Side-chain replacements in a nanobody directed at the toxin RelE

The surface covered by the nanobody was a largely helical face of RelE, an addiction module toxin from Pseudomonadota. It presented aliphatic and aromatic side chains among polar and charged ones, with a tryptophan contributed by a strand.

Target sequence: MSPEAAGYAVSVTIRWSEYALRERVILWNQLSNTSPSAALNLNVSVERALRHLRCFPAMGRPHRAGNTRVLVPHKRYKLIYRLKENAVTILSLHNVSRPWPPRDYPFHD

Starting nanobody: QLQLVESGGGLVQAGGSMRLSCAASRNVNIGVMGWHRQAPGKQRELVAKIVLDITNYADSVKGRFTISRDNTKNTVYLQMNSLKVEDTAVYYCAAFSVLTSETYWGQGTQVTVSS

Computed backbone of the complex, before any changes:
Amino acid sequence: MSPEAAGYAVSVTIRWSEYALRERVILWNQLSNTSPSAALNLNVSVERALRHLRCFPAMGRPHRAGNTRVLVPHKRYKLIYRLKENAVTILSLHNVSRPWPPRDYPFHD
Amino acid sequence: QLQLVESGGGLVQAGGSMRLSCAASRNVNIGVMGWHRQAPGKQRELVAKIVLDITNYADSVKGRFTISRDNTKNTVYLQMNSLKVEDTAVYYCAAFSVLTSETYWGQGTQVTVSS
């Protein structure tokens, strides 16, 4: 029996904010230049977390304020995301060694 | 499906210049584009890449080649100056999506540098 036939909605849209996408691309480029294996491992960890998030969008712990949540797919990085209705927006791929929020962080609660 | 089409290749004398173009079939939401080349009997090697506004070059082409992007045309360019015979190769445009971990390749364009 499919979830739709049983009345459950299982569709979740995951989008990357422009800011988070920029963070991800810059980080990938920095890692791939010095350690291609580390860049691969980070990408695998992030993608695995996104697969879980599609199934369990509220699995992240509440983060500071608003509808923001945090998921930790990697020891050095956090995924900060917003869950609203059935849409997940990745707000930041944040380096845990840096203070929150970054100076150029564009989102407000 | 993203398609990449290279143009601008051909025959050029050593010391000359040539500009390659790579047109993407749609707005590229991947963040990384670049040029690779493969000389006969050799492995394909990275020549230049551009990530947002950040550029990187192989040591063998630094100071001679320049990569640039025109987002309004979904096009990436490779300006090749002071060409050498050893630059002779098939040049491939490539795009890598960090989101999908997929690499897309063009069909390649021949660059031949004669002495």

All structures and effects on binding were computed rather than measured. Residues were numbered sequentially along each chain, not by an antibody scheme. Each step was made from, and compared with, the best design so far, termed the parent. The first parent could not be placed reliably on RelE.

1. V98M/L99F, in CDR3, left predicted binding essentially unchanged. Both side chains became larger while remaining hydrophobic, but the placement stayed too uncertain for contacts to be assigned. The starting design remained the parent.

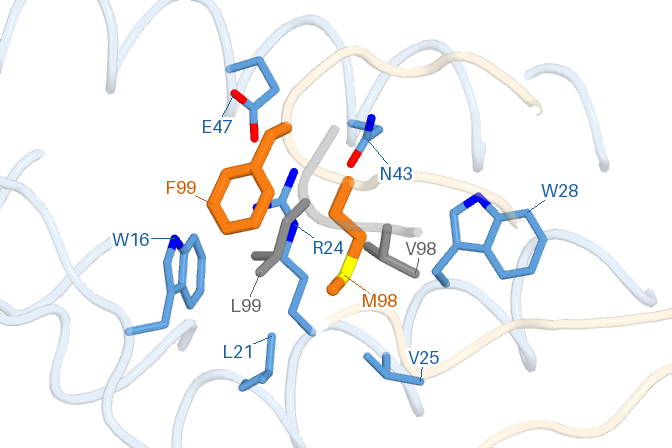
V98M/L99F, with old side chains in gray, new ones in orange, and target residues including W16, L21, R24 and W28 in blue. The close-ups each come from a single predicted structure, whose polar contacts are dashed; the discussion ignores those that don't recur across predictions.

2. With I54Y/L99G, the modelled interaction got weaker. CDR2 gained an aromatic ring and CDR3 lost a hydrophobic side chain, but neither design had a dependable pose from which to explain the result. The pair was dropped.

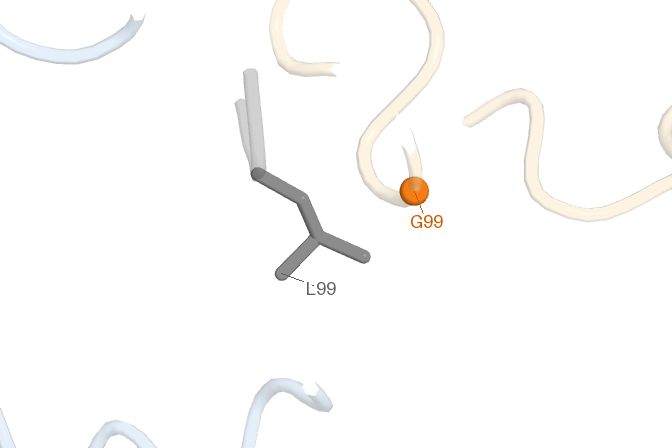
L99G, with the parent laid onto the variant's pose and no target residue near enough to draw.

3. V28I/I30M, in CDR1, was predicted to be advantageous. A defined complex emerged in which binder M30 lay against target L21, R22 and V25, while binder I28 made no consistent contact. The long, flexible methionine plausibly suited this patch of helix, although the replacements were not tested separately. Both were carried forward.

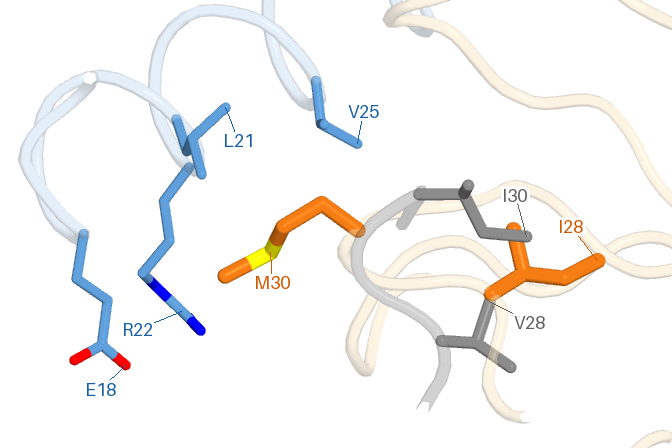
V28I/I30M with target E18, L21, R22 and V25.

4. M30I/S101T reduced predicted binding and was discarded. The shorter, branched isoleucine kept target L21 but no longer reached R22 or V25. In CDR3, S101 had formed a hydrogen bond with target N43, which threonine only grazed. The bond from binder K49 to target S32 also disappeared, so several losses may have contributed.

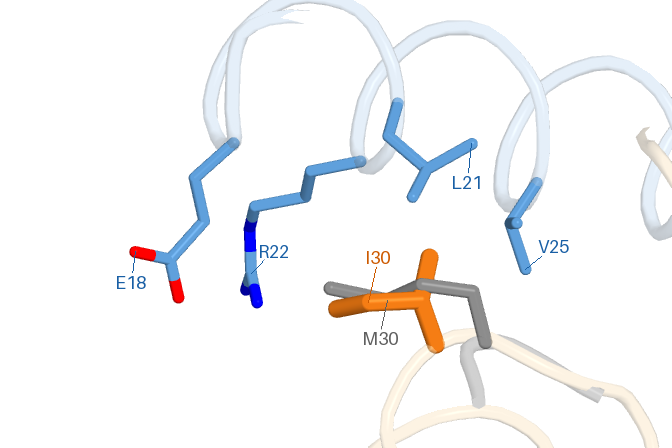
M30I with target E18, L21, R22 and V25.

5. M30G/V98L was far inferior by the score, and the parent stood. Glycine removed the side chain that had covered target L21, R22 and V25. Leucine enlarged binder V98, which had rested on target V25 and W28 while its backbone hydrogen-bonded to target N43. The variant could not be positioned reliably, leaving its contacts unknown.

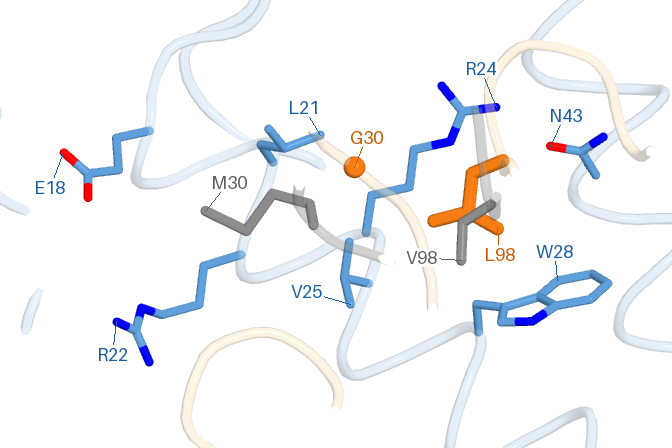
M30G/V98L with target residues including L21, R22, V25, W28 and N43.

6. M30Y/E102K was expected to enhance affinity greatly, and gave the new parent. Tyrosine retained target L21 and R22 while giving up V25; its flat ring may have fitted the leucine and the arginine stem better than methionine had. Position 102, in CDR3, had no stable contact before or after, but its charge reversal could have acted at a distance. The gain could not be assigned to either alone.

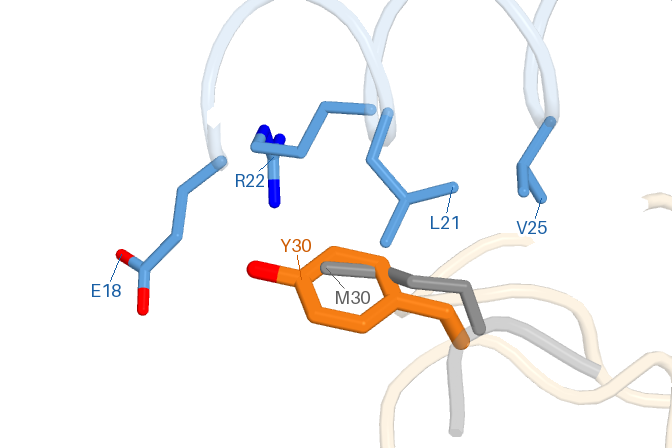
M30Y with target E18, L21, R22 and V25.

7. Y30G/V32I made the modelled interaction much weaker and was rejected. Glycine merely brushed target L21 and V25, and binder L99 lost its packing against target R24. Isoleucine at CDR1 position 32 kept target W28 and added V25, which apparently could not compensate for the missing ring.

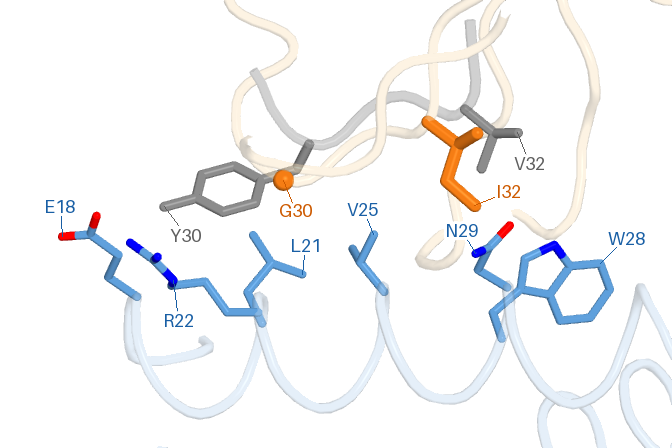
Y30G/V32I with target residues including L21, R22, V25 and W28.

8. With N29E/G31M, in CDR1, predicted binding improved. Neither position engaged the target consistently before or after, so direct contacts did not explain the result. Binder V51, in CDR2, gained packing against target V25, perhaps through a small adjustment of the loops. Both replacements entered the parent.

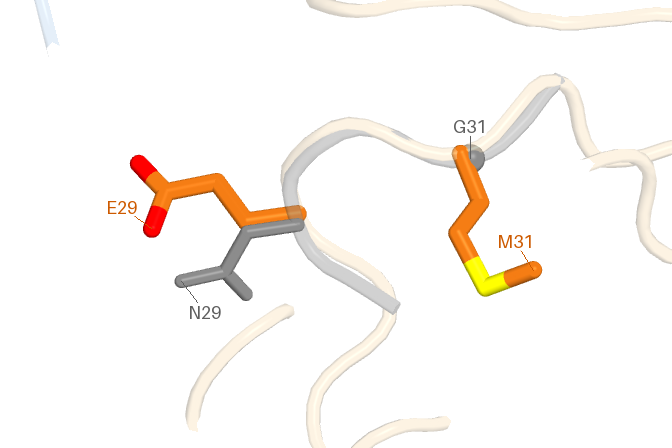
N29E/G31M, with no target residue near enough to draw.

9. N56S/F96K was predicted to be highly damaging and was not kept. In CDR2, serine lost the asparagine's marginal contacts with target N29 and N33. In CDR3, lysine still lay against target W28, but a flexible, charged chain may have been a poor substitute for an aromatic partner. Three other binder residues also lost contacts: Y30 with target R22, K49 with target S32, and V98 with target R24.

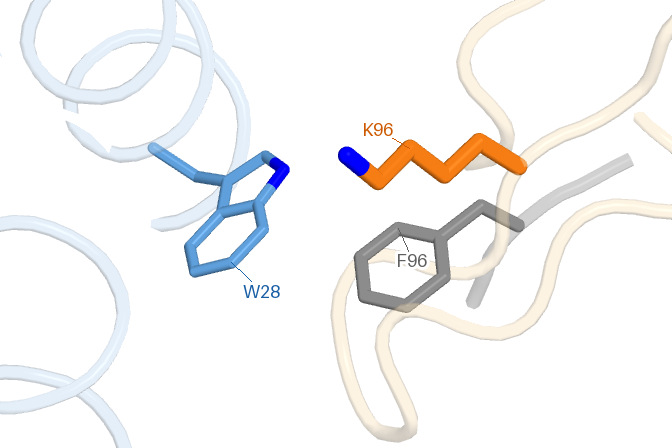
F96K with target W28.

10. N56Y/V98F sharply reduced predicted binding, leaving the parent in place. No reliable pose remained. Binder N56 had only skirted the target, whereas V98 had nestled against target R24, V25 and W28. Phenylalanine may have been too large for that space, though the tyrosine could also have interfered.

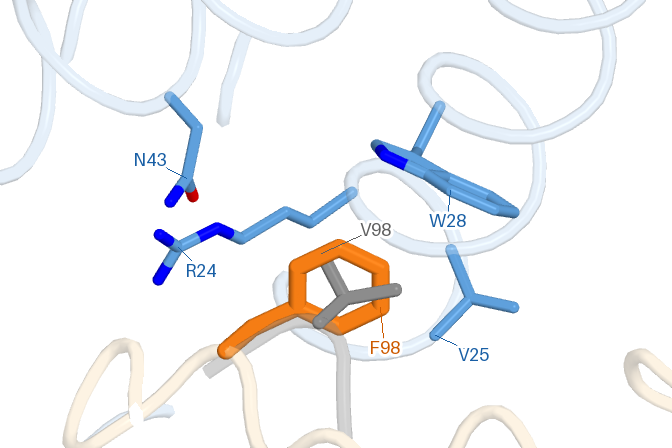
V98F with target R24, V25, W28 and N43.

11. V51I/V98L proved far inferior by the score and was set aside. Binder V51 had contacted target V25 and N29, sharing V25 with binder V98. Each replacement added only one carbon, yet the complex became ill-defined, suggesting that at least one valine had little room to spare.

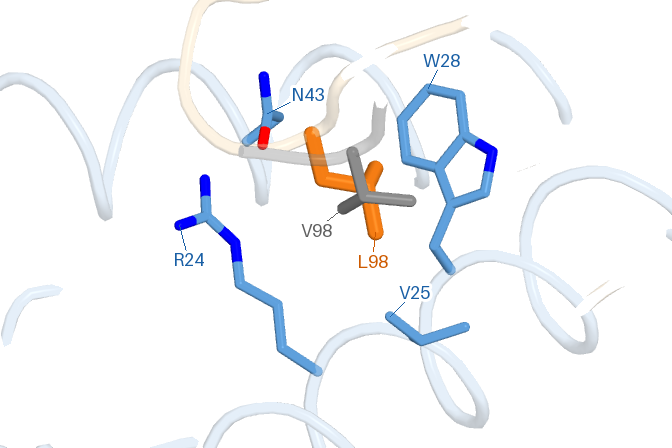
V98L with target R24, V25, W28 and N43.

12. Y30V/N56Q was expected to reduce affinity and was not adopted. In the current parent, Y30 hydrogen-bonded to target E18 besides covering L21 and R22; valine retained only L21. The longer glutamine gained a hydrogen bond to target N33. However, binder K49 lost target S32, binder V51 lost target V25, and binder E29 approached the likewise negative target E18. Together, these costs probably outweighed the new bond.

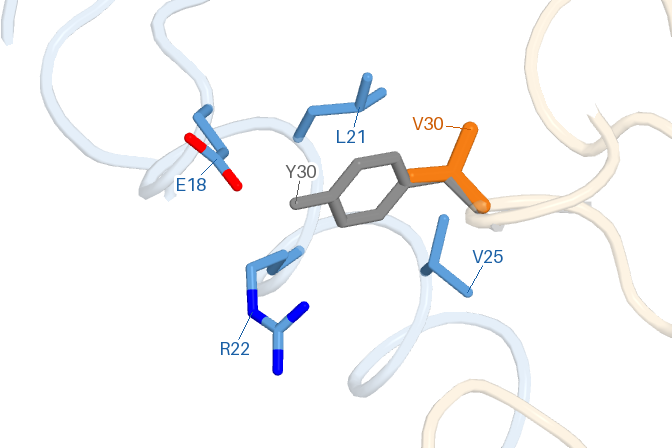
Y30V with target E18, L21, R22 and V25.

13. After V32L/L52W, the modelled interaction was weaker, and the parent was retained. Leucine kept target W28 and added target N29, while tryptophan in CDR2 met the same target residues as L52 had, namely R22, V25 and I26. No contact was lost to explain the decline, though the larger side chains may have fitted less comfortably.

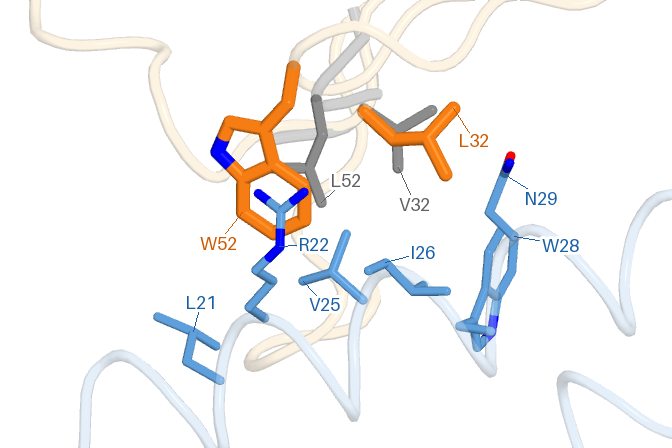
V32L/L52W with target residues including R22, V25, I26, W28 and N29.

14. V32W/L99W was predicted to be severely damaging and was discarded. Binder V32 had adjoined target W28, and binder L99 had bridged the target's strand residue W16 and helical L21 and R24. With two bulky indole rings in their place, the nanobody had no dependable position, possibly because of crowding at one or both sites.

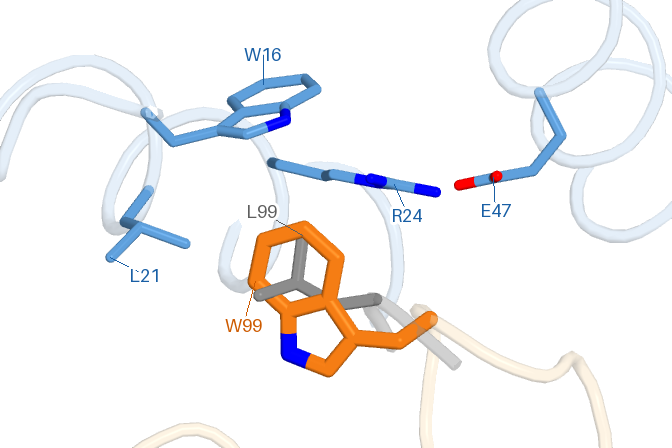
L99W with target W16, L21, R24 and E47.

15. With V32F/K49W, predicted binding fell steeply, and neither replacement was kept. Binder K49, in CDR2, had donated hydrogen bonds to target N29, S32 and N33, a network that tryptophan would be unlikely to reproduce. Phenylalanine also added bulk where valine had met target W28. The variant's pose was too uncertain to confirm either explanation.

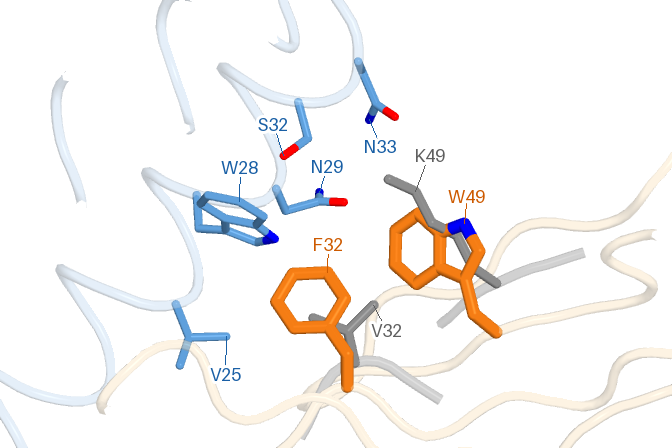
V32F/K49W with target V25, W28, N29, S32 and N33.

16. Y30W/L99Y was inferior by the score and was rejected. Tryptophan lay against target E18, L21 and R22 but lacked the tyrosine's hydrogen bond to E18. At binder position 99, tyrosine kept target L21 and R24 but lost W16. Either loss could have mattered.

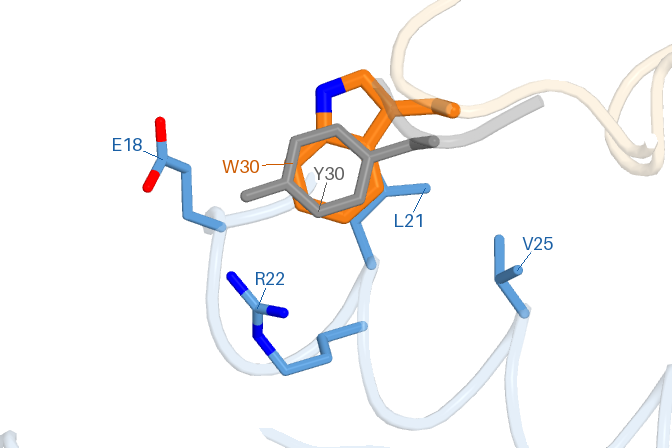
Y30W with target E18, L21, R22 and V25.

17. K49L/F96Y was expected to reduce affinity greatly, so the parent stayed. No trustworthy pose was obtained. A leucine side chain could not supply lysine's hydrogen bonds to target N29, S32 and N33, and tyrosine added a hydroxyl to the ring that had met target W28. Loss of the polar network would agree with step 15, although neither step isolated it.

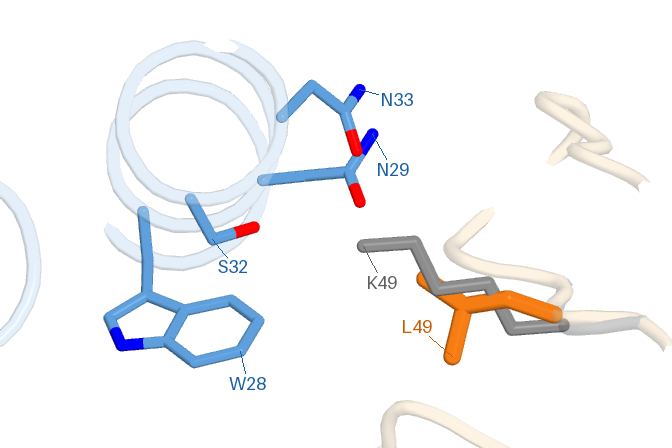
K49L, with the variant laid onto the parent's pose beside target W28, N29, S32 and N33.

The best design was that of step 8, which differed from the start by V28I/N29E/I30Y/G31M/E102K. Its predicted binding was far better than that of the starting nanobody, and its interface was modelled with confidence.

Final nanobody: QLQLVESGGGLVQAGGSMRLSCAASRNIEYMVMGWHRQAPGKQRELVAKIVLDITNYADSVKGRFTISRDNTKNTVYLQMNSLKVEDTAVYYCAAFSVLTSKTYWGQGTQVTVSS

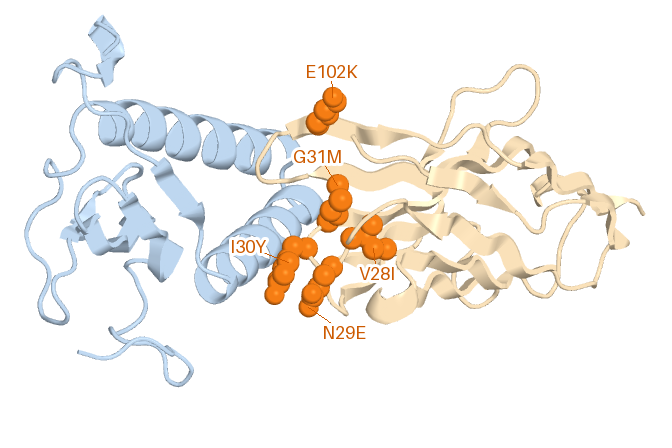
The final complex, with the target in pale blue, the binder in pale orange and side chains that differ from the start as orange spheres.

Overall, the predictions favored a binder that combined close hydrophobic packing with a few hydrogen bonds. At binder position 30 they preferred tyrosine, which covered target L21 and R22 and bonded to E18. They favored compact valines at binder positions 32, 51 and 98 and phenylalanine at 96, gathered around target V25 and W28, with the V98 backbone bonded to target N43. Leucines suited binder position 52, against target R22, V25 and I26, and position 99, against target W16, L21 and R24. Lysine at binder position 49 served the target's polar cluster of N29, S32 and N33. Because replacements came in pairs, these individual preferences remained inferences. Within that limit, the predictions argued against shrinking binder residue 30, enlarging the interface valines and leucines, making residue 96 more polar, or exchanging K49 for a hydrophobic side chain.